A phenylalanine sits in a loop of our target, a sugar-binding domain-containing protein from Bacilli, and side chains from two helices of an 80-residue minibinder gather around it. Nothing here has been measured: every structure and every effect on binding is a computed prediction.

The target sequence: HYYHDTAEFKTGSRFIKSLNGAWRFNFAKTPAERPVDFYQPDFDATDFDTIQVPGHIELAGYGQIQYINTLYPWEGKIYRRPPYTLNQDQLTPGLFSDAADNTVGSYLKTFDLDDAFKGQRIIIQFQGVEEALYVWLNGHFIGYAEDSFTRSEFDLTPYIQDQGNVLAVRVYKHSTAAFIEDQDMFRFSGIFRDVNILAEHASHI

The starting binder: GERFRRLKRRFERVLERLRQSLGKPASRATLREEKRFIMRLMRLMSQLRKAAKSKREKDQVLQLQGELNAAYARMQRKHQ

In silico complex, binder last:
Amino acid sequence: HYYHDTAEFKTGSRFIKSLNGAWRFNFAKTPAERPVDFYQPDFDATDFDTIQVPGHIELAGYGQIQYINTLYPWEGKIYRRPPYTLNQDQLTPGLFSDAADNTVGSYLKTFDLDDAFKGQRIIIQFQGVEEALYVWLNGHFIGYAEDSFTRSEFDLTPYIQDQGNVLAVRVYKHSTAAFIEDQDMFRFSGIFRDVNILAEHASHI
Amino acid sequence: GERFRRLKRRFERVLERLRQSLGKPASRATLREEKRFIMRLMRLMSQLRKAAKSKREKDQVLQLQGELNAAYARMQRKHQ
């Protein structure tokens, strides 16, 4: 690892830790079946499966393959688009529909900080998640994002611990973006690209 | 066991054919062929999970899953 470090020309240094590998995982066929409280630090995940990250949920054998050129899962319902686009009061911004065919993956990963990360500004980086994601750290809500192929970053610093961190990620298969896209590819979901923890020096500009 | 080893060899052969197709230029014909290989690999993964009994075999399933994930990601980038 190389630094260009002088007082006049200091740039931010990044230490990187991969969170790729085996995560604990629950698949719900509908939002109603999701483990609502899985993000709490005392949640009992004994009956969760293990899934490889990065990887699509459907490639791991969950759910049904959906080709993008087929009918959208909500077509033929009372709404022609996801309920999220209909200004649902029961949905917060970025939440997805309660539609019965909108599957939900719930992921758990534990990790400790190496010495180089302690006391630093800590960012989690998801290189790609399909489609909508919620992130918690140590029981605290961190953030929400949707956008299949762009990087999402969240500041973990307020709730990060030196040891025993519990990262919880909930991924819903469908969002507004899925309604707009007309691609000739499998329609899969999940944390499909790298997940990294980054440390940045607090004194950089 | 013997059934697991036969399934693993078949999976590896289909994966190699997928990798060979991924080395060809992107086209609708190669995309269709690669989708068919992905479908076969997913079916073989289901069979491998059922056939895996020992810890060694279960670890091998996780490894093969990782290889399938990587091949799919390559296909996705190739045709985007």

That phenylalanine is the target's F186. The binder meets it with K35, I38 and M39 from helix 2, and with Y72 and M75 from helix 3. Both helices also reach the target's L59 and A60. Each mutant is made from the best design so far, which we'll call the parent.

Does M39F reduce binding to the target? The binder's M39 rests against target F186. Yes, the prediction is weaker binding. The mutant has no reliable bound structure, so we can only guess that a rigid ring fits less easily here than a flexible methionine.

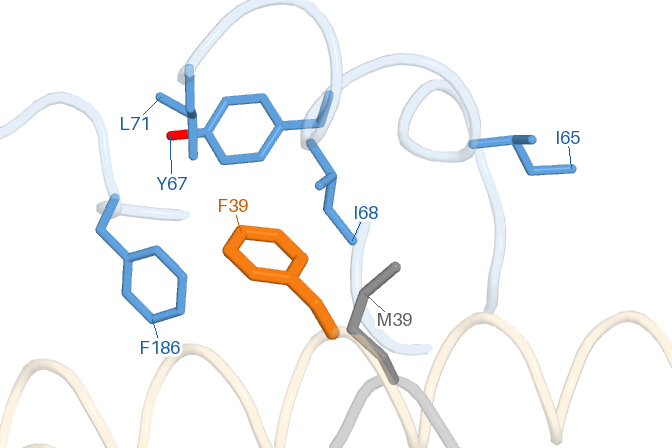
M39F, with the old side chain in gray, the new one in orange, and target residues including I65, Y67 and F186 in blue. Only one of the repeated predictions is pictured each time, with dashes for its possible hydrogen bonds; the text follows the consensus of the predictions, so the two can differ.

What's the verdict on L62F, N69L and Y72W together: tighter, looser or the same? Along helix 3, L62 grazes target Q52, N69 hydrogen-bonds to the backbone of target P54, and Y72 nestles among target H56, L59, F186 and F188. Looser, by prediction, with no trustworthy placement. Leucine cannot make asparagine's hydrogen bond, and the bigger rings may crowd the site, but the blame can't be divided.

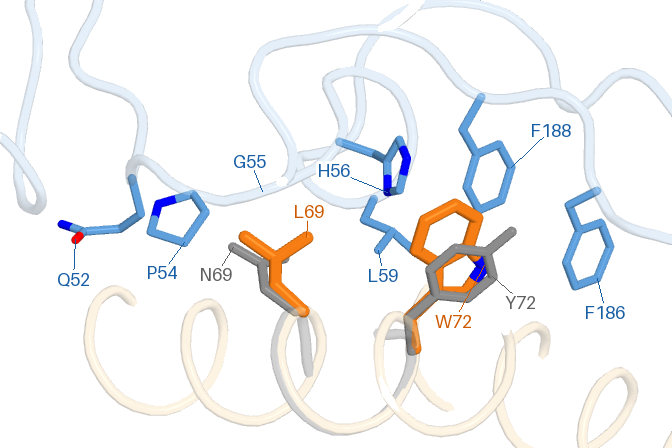
Y72W and N69L overlaid on the parent's pose, with target P54, H56, L59 and F186.

If R49E and L62A were made, would binding suffer? R49, on helix 2, touches target A60 and hydrogen-bonds to its backbone, while binder L62 only brushes target Q52. Yes, binding is expected to suffer, and where the mutant sits is uncertain. Glutamate cannot donate that hydrogen bond, which may be part of the reason.

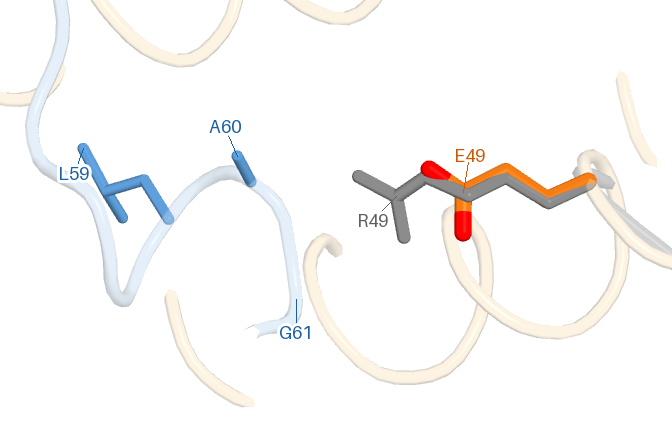
R49E overlaid on the parent's pose, beside target L59, A60 and G61.

Would L62V with Y72R be a step backward? Binder L62 lies at the fringe of the site, while binder Y72 contacts target H56, L59, F186 and F188. Yes, predicted binding worsens, and no convincing complex emerges. A charged arginine plausibly suits that largely nonpolar patch poorly, though the valine may contribute.

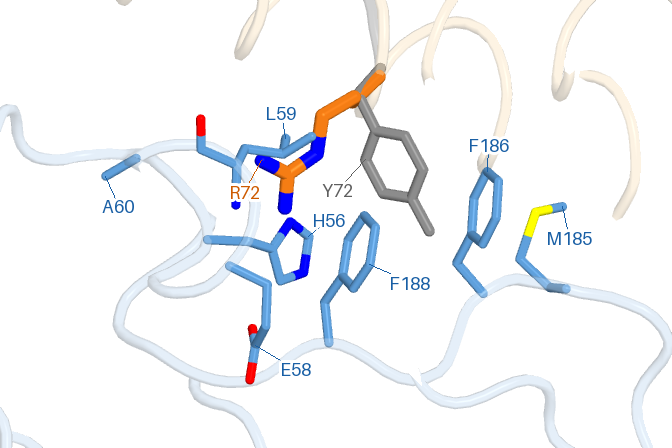
Y72R overlaid on the parent's pose, among target H56, L59, F186 and F188.

Would a mutant with H79W and Q80F outcompete the parent? At the binder's tail, H79 skims target M185 and Q80 skims target R193. Yes, the prediction suggests it would. Both new rings settle against target M185, and F80 also reaches target F149, although binder M75 lets go of target F186. Replacing glancing polar contacts with hydrophobic packing probably explains the gain, and both changes join the parent.

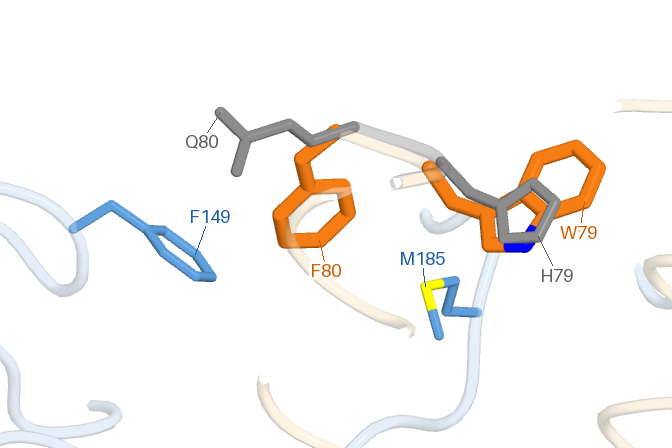
H79W and Q80F with target F149 and M185, the old binder overlaid on the new pose.

Would you keep or drop a mutant with R49K and Y72M? Binder R49 bonds to the backbone of target A60, and binder Y72 now touches target M185 as well as its earlier neighbors. Drop it: computed binding suffers badly, leaving no dependable pose. Lysine keeps the charge and methionine is hydrophobic, so arginine's reach, tyrosine's ring or both may matter.

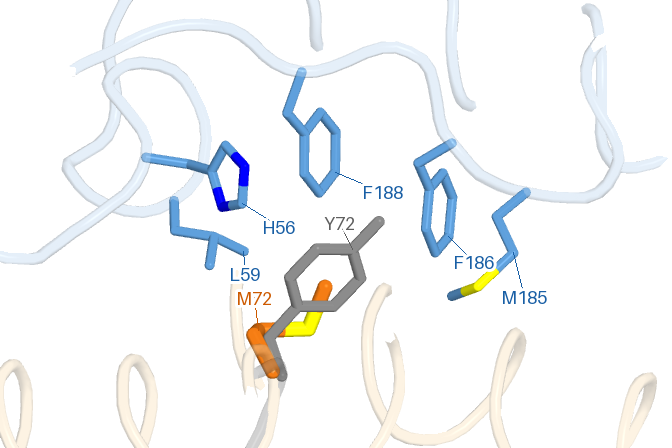
Y72M overlaid on the parent's pose, with target H56, L59, M185, F186 and F188.

Does R28E reduce binding? In the parent, this helix 2 arginine has no lasting contact with the target. Yes, modelled binding falls. The glutamate finds target L71, but binder F80 loses target M185. That loss may outweigh the new contact, though how the charge reversal causes it is unclear.

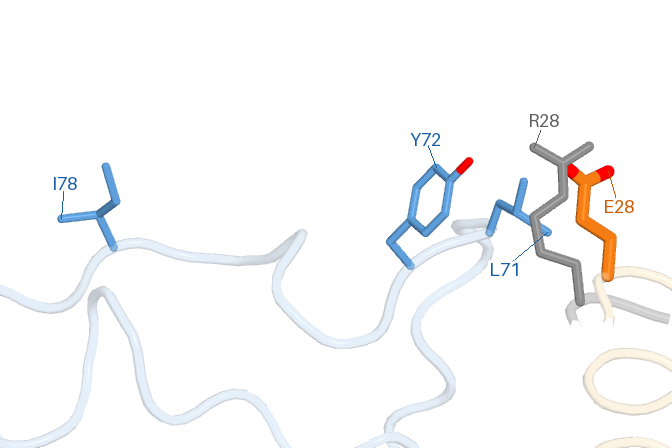
R28E near the target's L71, Y72 and I78.

Is binding tighter, looser or the same with L68I? This helix 3 leucine leans on target L59. Much tighter, according to the prediction. Isoleucine touches the same residue, but the binder shifts. Its K35 gains a hydrogen bond to the backbone of target D184, and its M45 meets target A60 and G61. In exchange, binder R49 and Q65 give up their bonds to the backbones of target A60 and L59 respectively, and binder M75 leaves target M185.

Isoleucine branches closer to the backbone than leucine does, and that small difference in shape may reseat the helices. L68I is carried forward.

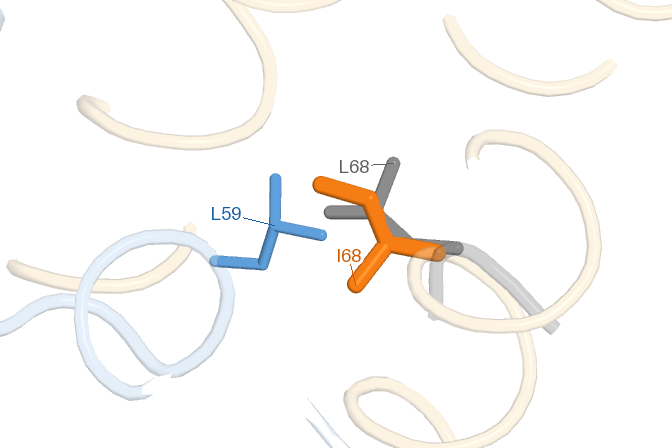
L68I beside the target's L59.

If I38L were made, would binding suffer? This is the reverse swap, at a helix 2 position that presses on target F186. Yes, predicted binding suffers severely. The leucine contacts target L59 and F188 instead. Binder M39 also loses target F186, binder M45 loses target G61, and binder Q65 loses a bond to the backbone of target A60. Isoleucine's shape seems to help hold its neighbors in place.

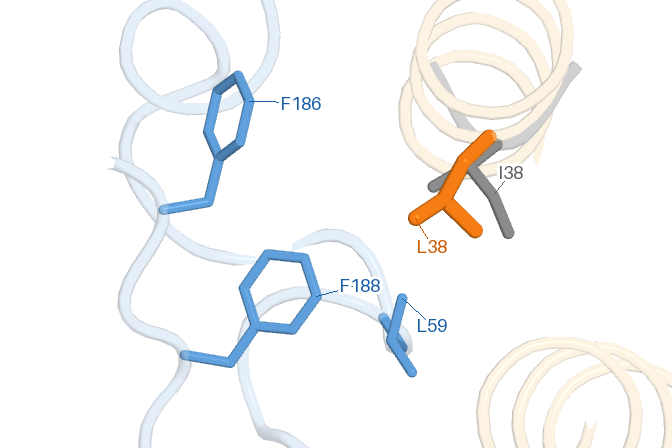
I38L with the target's L59, F186 and F188.

Would N69Q be a step backward? Binder N69 lies against target G55 and bonds to the backbone of target P54. Yes, computed binding worsens sharply. The longer amide bonds to the backbone of target H56 instead, and the binder moves. Its R49 gains backbone bonds to target L59 and A60, but its K35 loses a salt bridge with target D184 and its M45 leaves target A60 and G61. One extra methylene apparently undoes much of the seating that came with L68I.

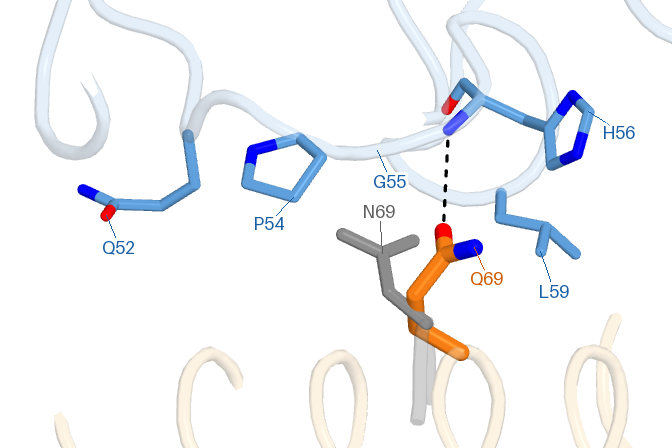
N69Q with target residues including P54, G55 and H56.

Would I38L combined with N69D outcompete the parent? These replace the binder's isoleucine against target F186 and its asparagine bonded to target P54. No, it is predicted to lose by a wide margin, with no settled pose. Aspartate lacks asparagine's hydrogen-bond donor, but I38L is already very costly alone, so aspartate's share is unknown.

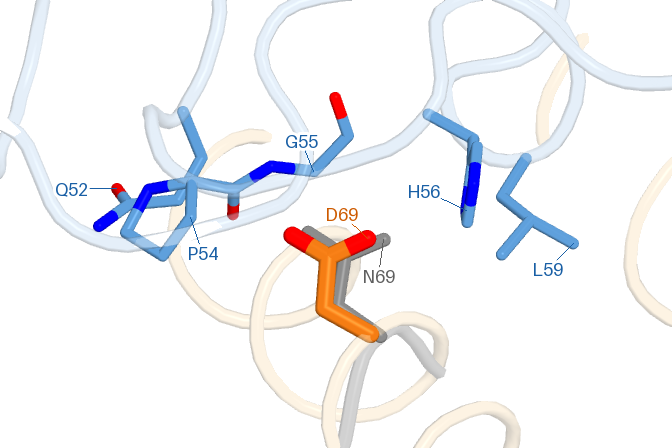
N69D overlaid on the parent's pose, near target P54, G55 and H56.

Would you keep Q65M or drop it? From helix 3, Q65 hydrogen-bonds to the backbones of target Q52 and A60. Drop it, since expected binding falls steeply and the binder can't be placed with confidence. Methionine is similar in length but has no amide, so the likely cost is the loss of that polar bridge.

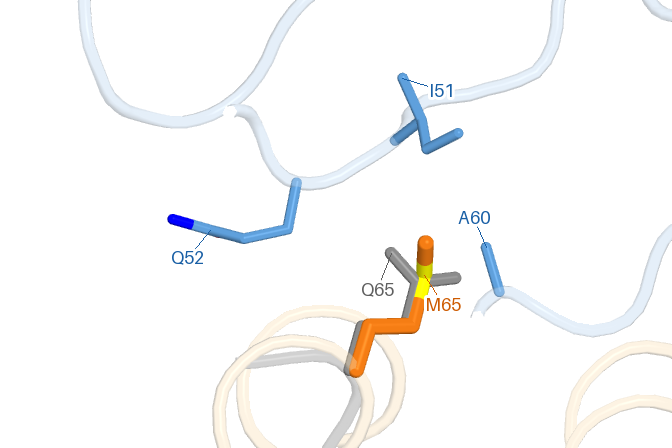
Q65M overlaid on the parent's pose, with target I51, Q52 and A60.

Do K35M and M39Y together reduce binding? Binder K35 touches target F186 and holds target D184 by a salt bridge and a backbone hydrogen bond, while binder M39 lies on target I65 and F186. Yes, they greatly reduce predicted binding. M35 retains only the contact with target F186, and Y39 meets the target's I68 instead of the old partners. The missing charge could be responsible, as could another ring at binder position 39.

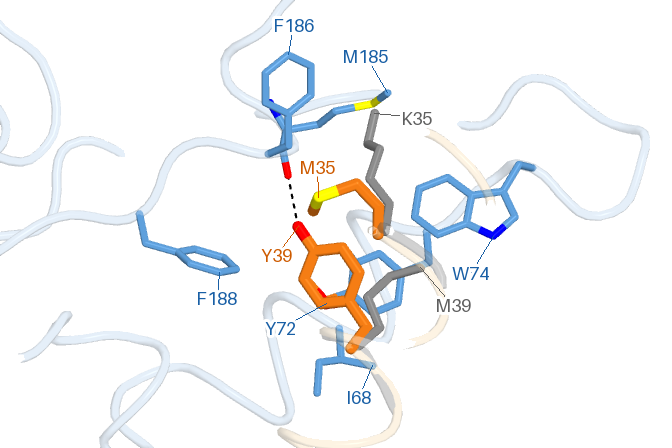
K35M and M39Y with target I68, M185 and F186, the old binder overlaid on the new pose.

What's the verdict on R49W with L62Y: tighter, looser or the same? In this parent, R49 forms a salt bridge with target D49, bonds to the backbone of target G61 and touches target Y62. The binder's L62 sits against target T50 and I51. Far looser, says the prediction, which offers no credible pose. Tryptophan cannot preserve the salt bridge, and either ring may be too bulky.

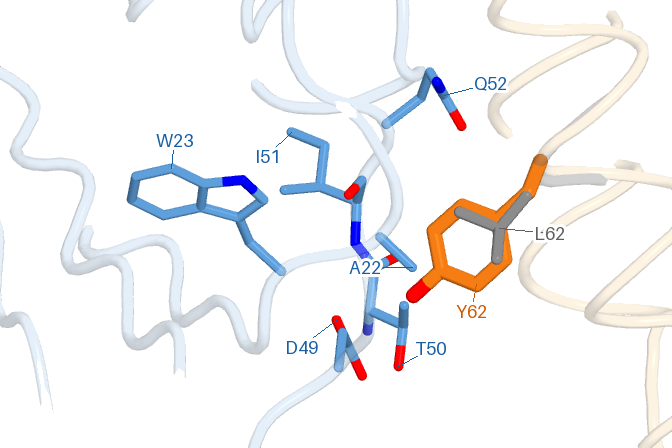
L62Y overlaid on the parent's pose, near target D49, T50, I51 and Q52.

If M39E, S46Q and K55R were made, would binding suffer? On helix 2, M39 contacts target I65 and F186, and S46 touches target G61. K55, on helix 3, has no regular partner. No, predicted binding actually improves. E39 keeps methionine's contacts and adds a hydrogen bond to target Y67. Q46 stays on target G61 while bonding to the backbone of target G63, and binder R49 now packs against target G61 too. R55 remains unengaged.

The new hydrogen bonds, added without sacrificing packing, are the likely benefit, though no change is tested alone. All three enter the parent.

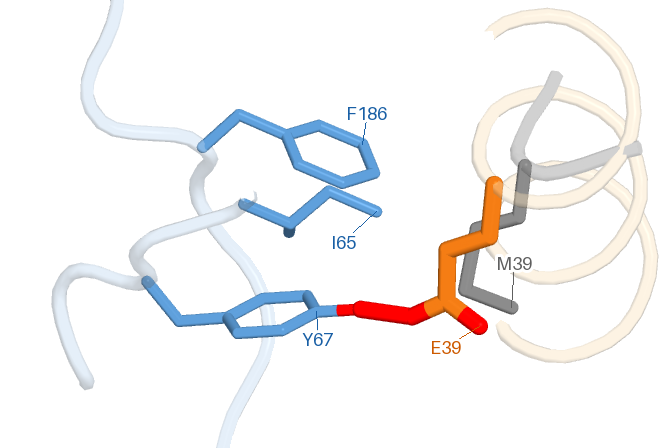
M39E with the target's I65, Y67 and F186.

Would W79V be a step backward? By now this tryptophan at the end of helix 3 makes no consistent contact with the target. Yes, modelled binding gets much worse. Valine touches target M185, yet binder M45 and R49 lose their packing on target G61, and binder Q65 loses its bond to target A60. The local contacts don't explain this, though valine's poor fit to helices might play a part.

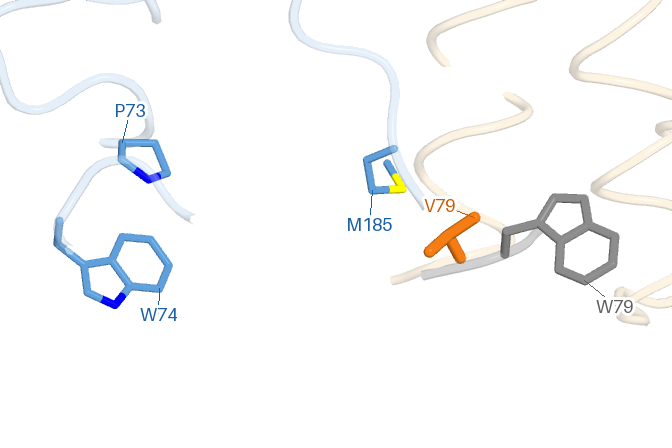
W79V near the target's P73, W74 and M185.

Would a mutant with Q46S, N69Q and F80Q outcompete the parent? Binder Q46 and N69 bond to the backbones of target G63 and P54 respectively, and binder F80 covers target M185. No, it is expected to lose heavily. S46 has no stable contact, Q80 merely brushes target F149 and R193, and Q69 again bonds to target H56. The binder shifts, pulling its M45 off target A60 and G61. This resembles N69Q alone, so we can't tell what the two reversions cost.

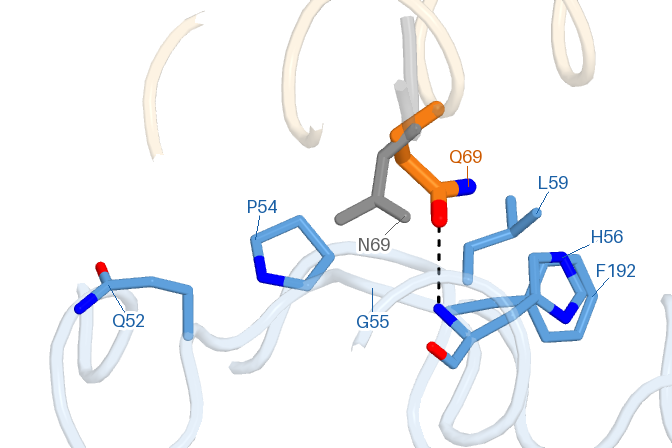
N69Q with the target's P54, G55, H56 and L59.

Would you keep E33R or drop it? This helix 2 glutamate has no persistent partner on the target. Either way, predicted binding hardly shifts. Arginine finds no partner either, which probably explains why the charge reversal is tolerated. The parent stays as it is.

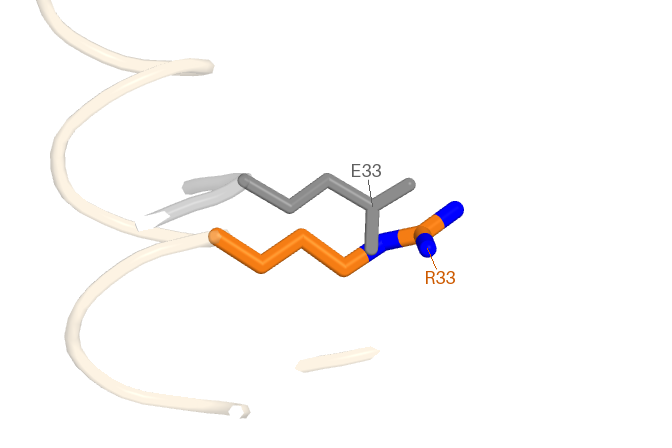
E33R, with no target residue close enough to be drawn.

The best design therefore carries M39E, S46Q, K55R, L68I, H79W and Q80F. It is predicted to bind far better than the starting binder, and its interface is modelled with confidence.

Its sequence: GERFRRLKRRFERVLERLRQSLGKPASRATLREEKRFIERLMRLMQQLRKAAKSRREKDQVLQLQGEINAAYARMQRKWF

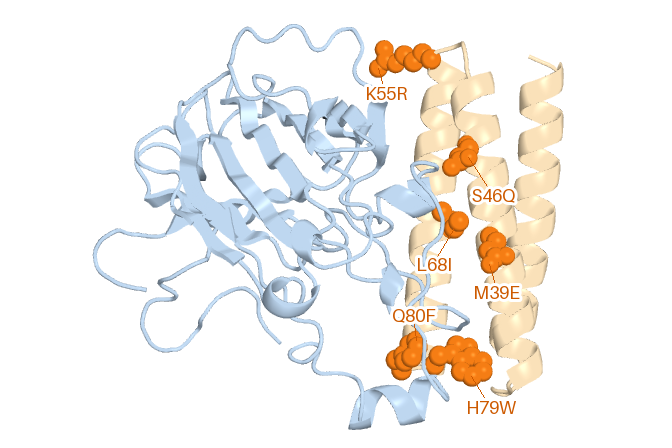
The whole final complex, with the target in pale blue, the binder in pale orange and side chains that differ from the start as orange spheres.

So what does this target want? The predictions favor a closely fitted hydrophobic center over target L59, F186 and F188, supplied by binder I38, M42, I68 and Y72. Shape matters here, since isoleucine does far better than leucine at both 38 and 68. They also favor aromatic residues at binder positions 79 and 80, near target M185, even though W79 ends up without a steady contact.

Around that center, the favored side chains are polar, and many bond to the target's backbone. Binder K35 reaches target D184, binder Q65 bridges target Q52 and A60, and binder N69 has the length to suit target P54. Binder R49 pairs with target D49, while binder E39 and Q46, which arrive together, bond to target Y67 and G63.

The predictions argue against lengthening the binder's N69, removing the amide of its Q65, putting a ring at its position 39, making its R28 acidic or shrinking its W79 to valine. Replacements of binder K35, R49, L62 and Y72 also fare poorly, but only in combinations, so the case for each is less certain.